# Designing a minibinder against a DUF1850 domain

The chemical problem at this site is to cover a greasy surface without stranding the polar groups mixed into it. The target, a DUF1850 domain-containing protein from Betaproteobacteria, presents strands and loops in which aromatic and aliphatic side chains lie beside glutamates and exposed backbone.

Target sequence: MLCLASGGAKAVLAIASFTLAWQHSVEKIRWEESYRVEAGALVLEEARVQGSGAGIEPPLASVLKDGFWRWQPRQAMPELLLTRSEFTPDYQFCTRDRCQPLAEIVPPAAAVTRLWACDKNMQAN

Starting binder, 64 residues: MIYYLEEIEWWTEASPIEYSVRDKDGNVVYYIYEDRVFDIDGNFVAYRKENLIEVDGEEIELVP

This is the structural model for those sequences.
């Protein structure tokens, strides 16, 4: 399960993977990060940055494909801590079926939104 | 009082928060991004000046 919280706003999604997409503050450079939901961890499987990214240096061994530099960190983390504001463009939250503004799932009720893997039975980690 | 500063080594471009702050019992009580301090619910509570923060009139020294 993926748990999401911002201040008092909460959501739980029964998904195994998702993508966060957003624009870098410099000149509409699109970033995407694709995650797998595992027990007790989120795993960043692929990171992508638009190939015209000014001031962005992709890692060694990244590959340019479909207009994006791509690499596979395969980095596990206990949570994501997103900085959000109602006054700036939000993250897009994408699943296999669709993308939608993250605010439609969990509004930015606080400046930081926490995402983490929670148990199938909704037990605290 | 003294709390403990811990670098978040799993930082990503989507998840840019740089530090967590733990109390003496090991509980995360704050997050820090740039000079901004947030509580565990994500609310802004203070600015950080070097290794000092003031929250609710309490001065807190941050140590690694």
């Amino acid at each position: 399960m993926l748990c999401l919280a911002s201040g008092g706003a909460k959501a739980v999604l029964a998904i195994a993977s998702f993508t966060l997409a957003w624009q870098h503050s410099v000149e509409k450079i699109r970033w995407e990060e694709s995650y797998r939901v595992e027990a007790g961890a989120l795993v960043l499987e692929e990171a992508r940055v638009q190939g015209s990214g000014a001031g962005i240096e992709p890692p060694l061994a990244s590959v340019l494909k479909d207009g994006f530099w791509r690499w596979q960190p395969r980095q596990a983390m206990p949570e994501l801590l997103l900085t959000r504001s109602e006054f700036t463009p939000d993250y897009q939250f994408c699943t296999r079926d669709r993308c939608q503004p993250l605010a439609e799932i969990v509004p930015p009720a606080a400046a930081v939104t926490r995402l983490w893997a929670c148990d199938k039975n909704m037990q605290a980690n | 009082m003294i709390y403990y500063l811990e670098e978040i080594e799993w930082w990503t471009e989507a998840s840019p928060i740089e530090y967590s702050v733990r109390d003496k019992d090991g509980n995360v009580v704050y997050y820090i991004y740039e000079d901004r301090v947030f509580d565990i619910d994500g609310n802004f509570v203070a600015y950080r000046k070097e290794n000092l923060i003031e929250v609710d009139g309490e001065e807190i020294e941050l140590v690694p």

The structures are computed, and every verdict on binding is a prediction from the score of a modelled interface, not a measurement.

At the start, the binder's loop from W10 to I17 runs across the target's W22, E33, Y35 and the stretch from Q75 to T83. Binder strands contribute Y31, Y33 and F38, while the loop carrying D41 and G42 forms backbone hydrogen bonds with the target's G7, A111 and V112. Each mutant is made from the best design so far and compared with it. Mutations always refer to the binder.

## The long loop and the strands beside it

The first mutant combines W10M and A14V, and predicted binding is much weaker. Originally W10 spreads over the target's M77, P78, E79 and L81, while A14 rests against W22 and uses its backbone to hydrogen-bond with E33 and Y91. The mutant cannot be placed reliably, so either loss of the broad ring or crowding by valine could be responsible.

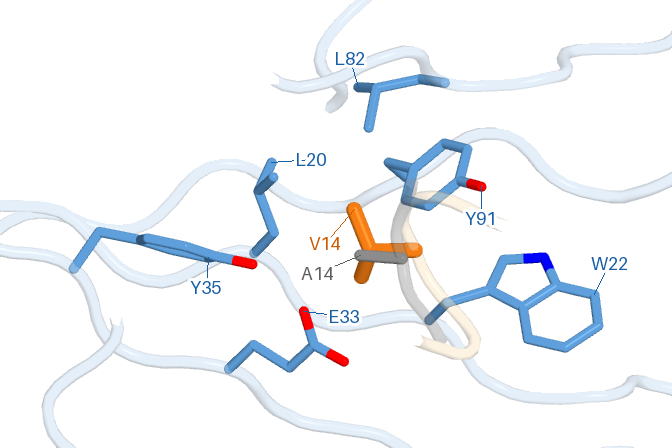
A14V near target L20, W22, E33 and Y91, with the old side chain in gray, the new one in orange and target residues in blue. In every panel, a dashed line is a polar contact in that particular model; a bond that most other predictions lack is treated as absent in the text.

With T12Y and Y31Q, the modelled interface deteriorates. T12 hydrogen-bonds to the target's E33 and Y35; tyrosine gives these up, reaching P73 and bonding to W71 instead. Glutamine only grazes target L81, which Y31 lay against, and binder D41 loses its bond to G7. The new contacts apparently do not repay these losses.

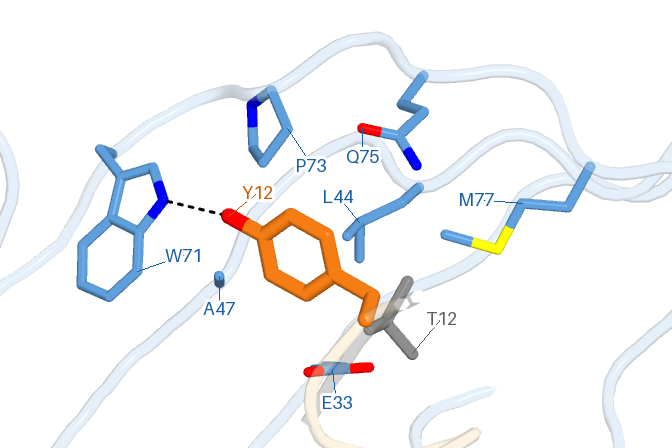
T12Y with target E33, L44, W71, P73 and M77.

W10L alone is predicted to be damaging. Leucine merely brushes the target's Q75, A76 and M77, without the tryptophan's broad packing or the backbone hydrogen bond to Q75. Hydrophobicity by itself seems insufficient here, and the indole's size and shape probably matter.

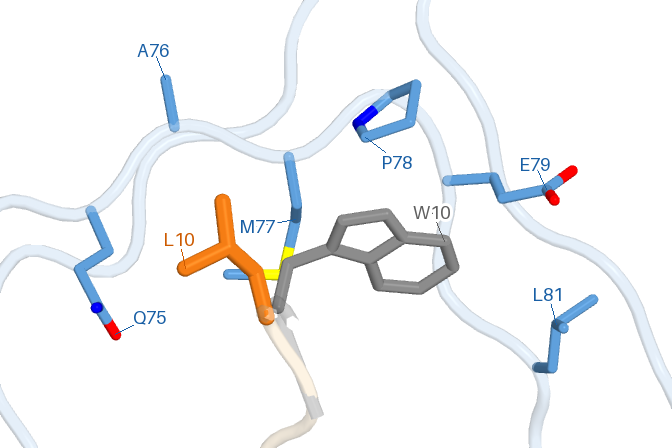
W10L beside the target stretch from Q75 to L81.

F38W is far inferior by the score. The phenyl ring lies against the target's A111 and V112, and with tryptophan there is no dependable bound model. Since this mutation stands alone, I infer that the position is particular about shape, even among aromatics.

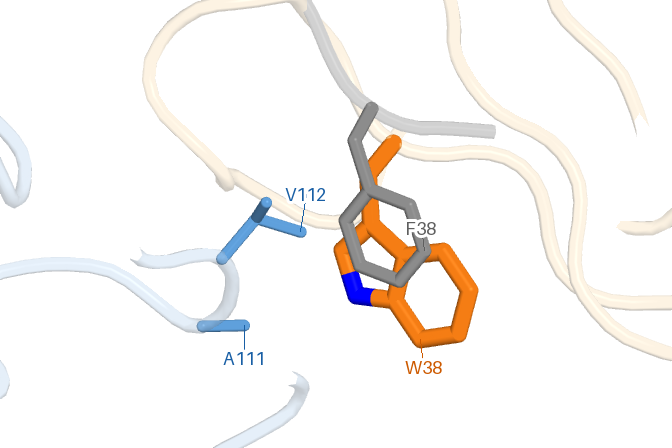
F38W with target A111 and V112.

Pairing S15Y with F38N makes predicted binding much weaker. S15 sits against target L80 and hydrogen-bonds to the backbone of L81, a short-range job that tyrosine is poorly built for. Asparagine puts a polar amide where F38 met nonpolar side chains. The binding mode becomes uncertain, and the blame cannot be divided.

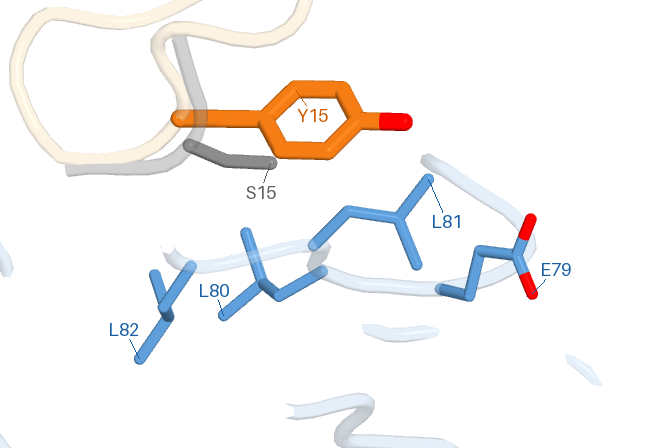
S15Y with target E79, L80, L81 and L82.

For P16L with G42W, the modelled interface deteriorates sharply. P16 has only glancing contact with the target's L81, T83 and Y91, though its ring may stiffen the loop. G42 bonds backbone to backbone with A111 and V112, a close approach that may leave no room for an indole. Without a trustworthy complex, both explanations remain guesses.

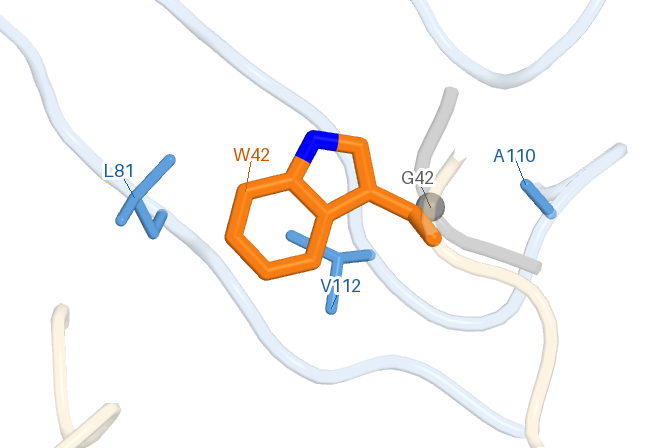
G42W near target L81, A110 and V112.

Predicted binding is weaker with E13I. Like glutamate, isoleucine lies against the target's W22 and W31 and keeps the backbone hydrogen bond to E33. The contacts do not explain the decline.

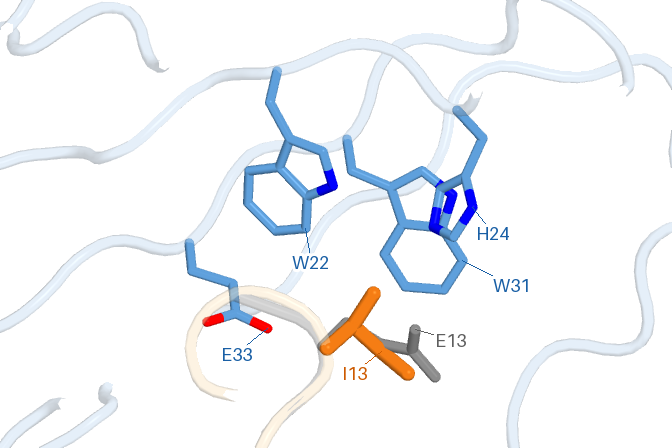
E13I among target W22, H24, W31 and E33.

W10Y together with T12V is predicted to be severely damaging. Tyrosine offers a smaller ring to the target's M77 and P78, and valine keeps threonine's shape but lacks the hydroxyl for bonding to E33 and Y35. Either loss could matter, and no reliable placement emerges to distinguish them.

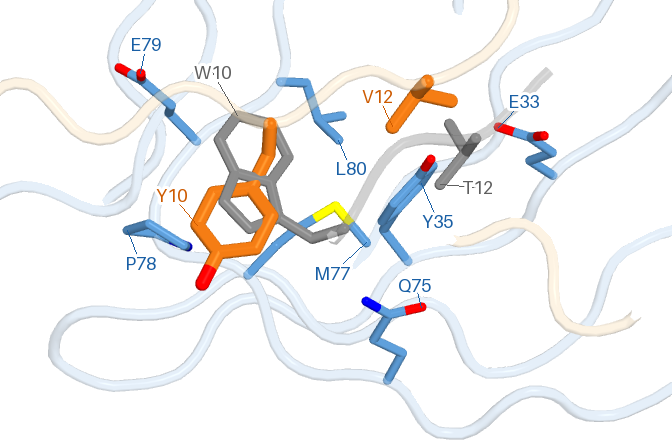
T12V and W10Y with target E33, Y35, Q75, M77 and P78.

I17L is inferior by the score. Both isomers touch target L81, but leucine exchanges contact with T83 for contact with V112. The branching of isoleucine may suit the loop better, although this exchange alone does not clearly account for the result.

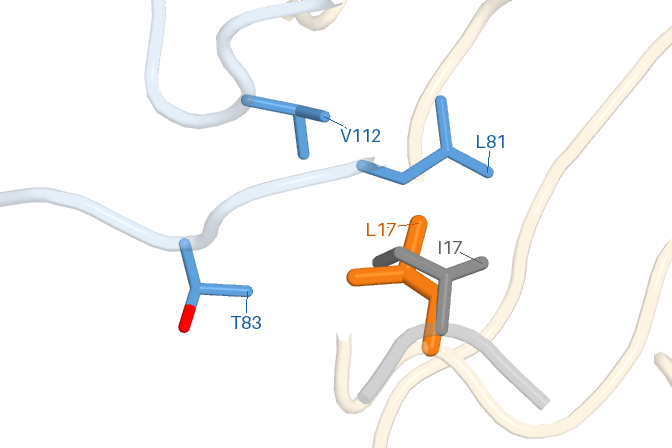
I17L with target L81, T83 and V112.

When I8V and F38M are combined, predicted binding is far weaker. I8 only skims target L81, whereas F38 sits squarely against A111 and V112. I suspect the replacement of a rigid ring by a flexible chain, but the complex is too uncertain to read and valine could also contribute.

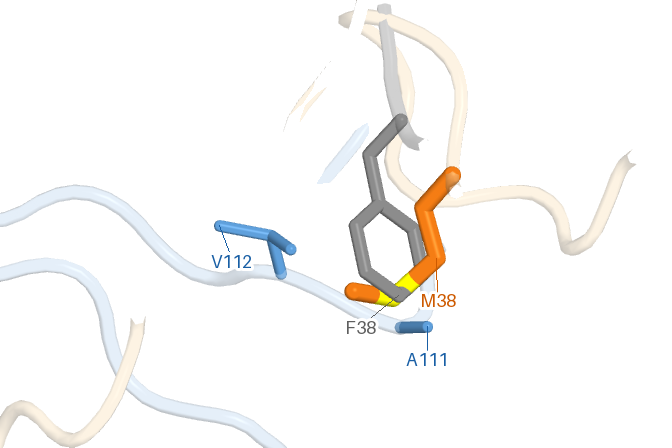
F38M beside target A111 and V112.

## The strand facing target E79

With S20Y, the modelled interface improves. Serine, on the binder's second strand, has no consistent target contact, while tyrosine reaches out to hydrogen-bond with E79. Its length plausibly brings a hydroxyl within range of a previously inaccessible partner. The gain comes even though binder W10 loses contact with L81 and I17 with T83. This mutant becomes the best design so far, and Y20 is carried forward.

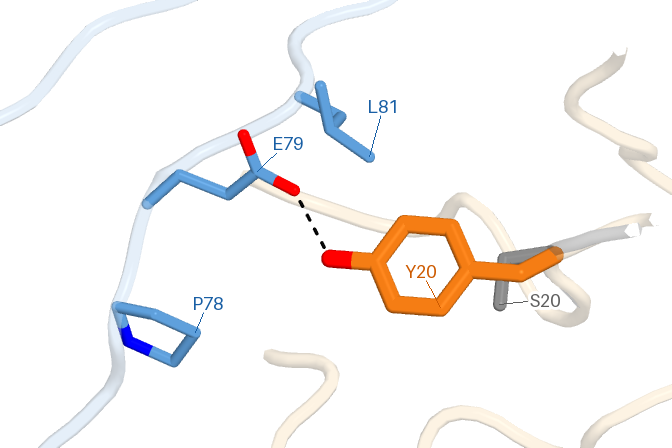
S20Y with target P78, E79 and L81.

## The target's tryptophans and the flanking contacts

A14P with Y31M is predicted to be highly damaging. Proline removes the backbone NH from a position that hydrogen-bonds to the target's E33 and Y91, and methionine removes the ring lying against L81. Both are plausible costs, but the model offers no credible arrangement to inspect.

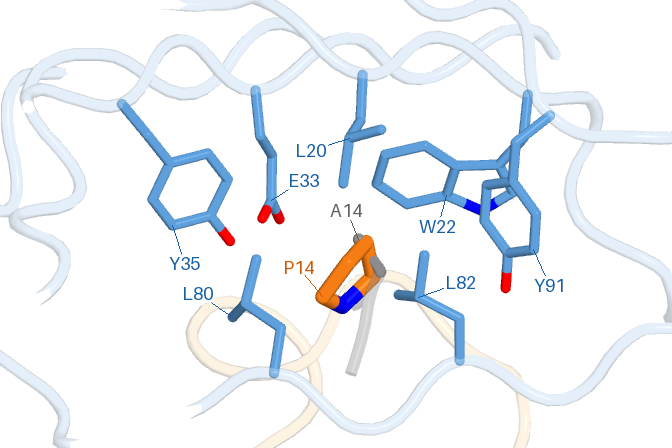
A14P among target L20, W22, E33, Y35 and Y91.

For E13P with N43F, predicted binding is stronger. Proline keeps the contacts with the target's W22 and W31 while giving up the backbone bond to E33; its ring may suit those aromatic faces and steady the loop. N43 only grazed A109 and A110, whereas phenylalanine settles against G7 and A110, adding nonpolar contact. Binder P16 also gains contact with T83. Neither mutation can take the credit alone, and both join Y20 in the best design so far.

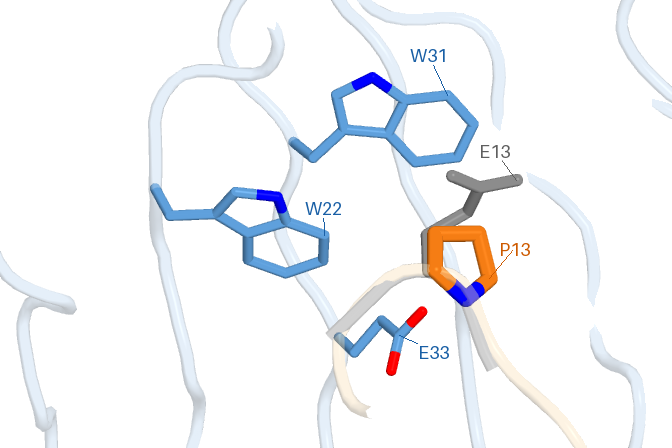
E13P with target W22, W31 and E33.

Y33S makes the modelled interface deteriorate. By now the binder's Y33 only brushes target T83, and serine has no lasting contact at all. That is little to lose, so the ring may also support the binder's own structure.

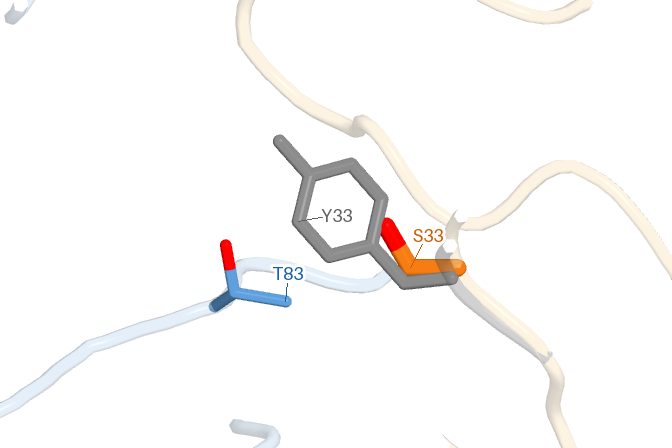
Y33S near target T83.

## The pocket by target W22, E33 and Y91

A14Q is far inferior by the score. Glutamine lies against the target's E33 and Y91 and keeps the backbone bond to Y91, but loses alanine's contact with W22 and its backbone bond to E33. Its binder neighbours suffer too: T12 loses its bond to E33, P13 leaves W22 and S15 leaves L80, although W10 regains L81. The longer side chain seems to unseat the loop.

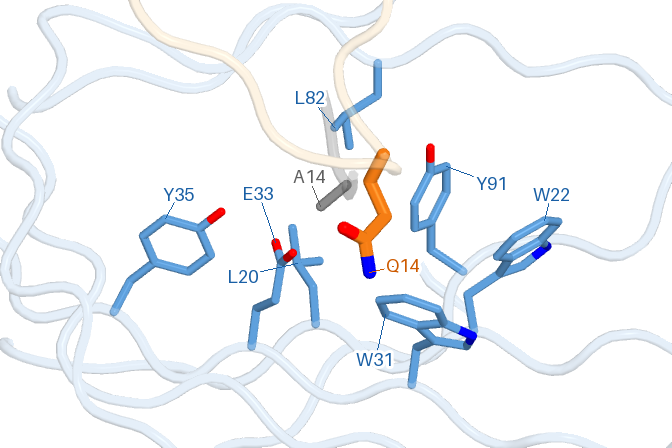
A14Q among target L20, W22, W31, E33 and Y91.

Predicted binding is weaker for A14T with D41E. Threonine touches the target's L20, E33 and Y91 and hydrogen-bonds to E33, but the W22 contact and the backbone bond to E33 disappear, as does the contact of binder T12 with M77. E41 preserves the backbone bond to G7. The visible disturbance centres on position 14, though D41E cannot be cleared.

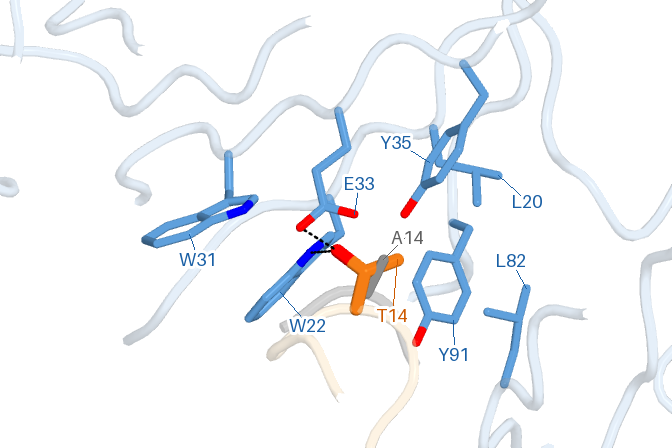
A14T with target L20, W22, E33, Y35 and Y91.

The modelled interface deteriorates greatly with A14S and Y33H. Serine stays against target W22 and hydrogen-bonds to E33 and Y35, but the backbone bond to E33 goes, along with the bond from binder T12 to E33. Histidine, like tyrosine, only skims T83. The added hydroxyl may compete with an existing network, although the lost tyrosine could matter as well.

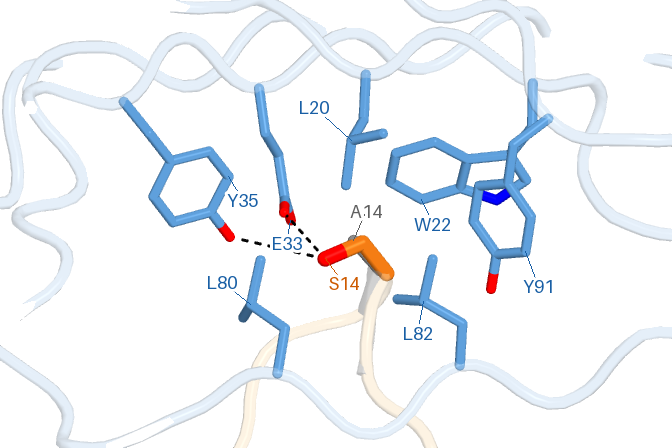
A14S with target W22, E33, Y35 and Y91.

A14G with F38L gives much weaker predicted binding. Glycine retains the backbone bonds to the target's E33 and Y91 but has no methyl to set against W22. Leucine keeps V112 and loses A111, and binder T12 slips off M77. The mutations are not separated, but the result fits the idea that alanine and phenylalanine each fill their space closely.

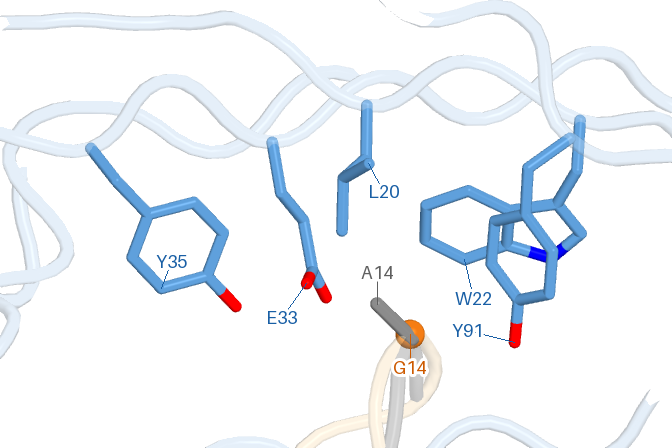
A14G with target L20, W22, E33, Y35 and Y91.

## The loop against target G7 and V112

G42F with F43K is predicted to be very damaging. F42 touches the target's L81, V112 and R114, but glycine's backbone bonds to A111 and V112 are gone, as is the bond from binder D41 to G7. Lysine holds no steady contact where F43 met G7 and A110. New side-chain packing apparently cannot make up for losing both the backbone pairing and the neighbouring ring.

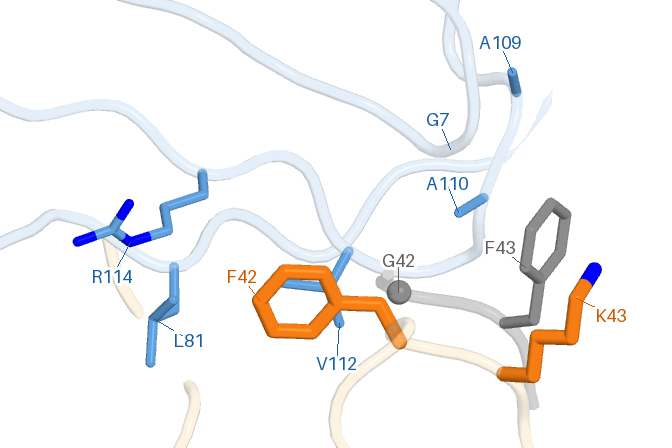
G42F and F43K with target G7, L81, A110, V112 and R114.

## What this target wants

The best design overall carries E13P, S20Y and N43F. It is far superior to the start by the score, and its interface is modelled with confidence.

Final sequence: MIYYLEEIEWWTPASPIEYYVRDKDGNVVYYIYEDRVFDIDGFFVAYRKENLIEVDGEEIELVP

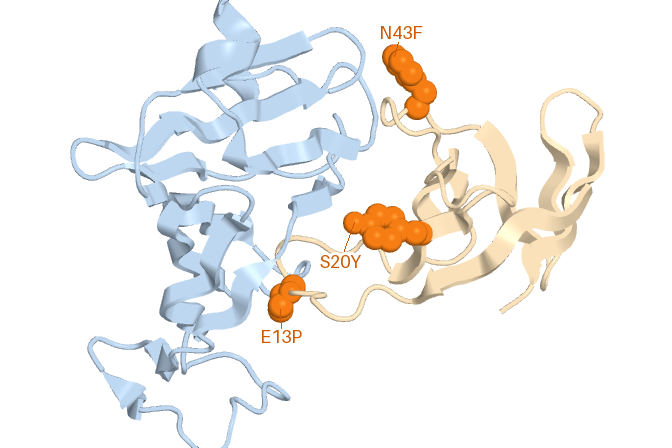
The final complex, with the target in pale blue, the binder in pale orange and the side chains that differ from the start as orange spheres.

The predictions favor a closely fitted loop across the centre of the site. It uses the broad W10 on the target's M77 and P78, the small hydroxyls of T12 and S15 against E33, Y35 and the L81 backbone, and I17 on L81 and V112. Alanine is preferred at binder position 14, where it touches W22 while its backbone bonds to E33 and Y91. Every mutant that replaces it scores worse, though only glutamine is tested alone.

Around that loop, the predictions favor a tyrosine at binder position 20 to reach target E79, phenylalanine at 38 against A111 and V112, and retention of Y31 and Y33. P13 on the target's tryptophans and F43 on G7 and A110 are supported as a pair. Binder D41 and G42 supply backbone pairing, which glycine probably permits by staying small.

The changes to avoid, on these predictions, are shrinking W10, reshaping F38, adding bulk at 14 or 42, and buying new contacts at the cost of the hydrogen bonds around target E33. Additions look most promising where a binder residue is near the target but has little contact with it.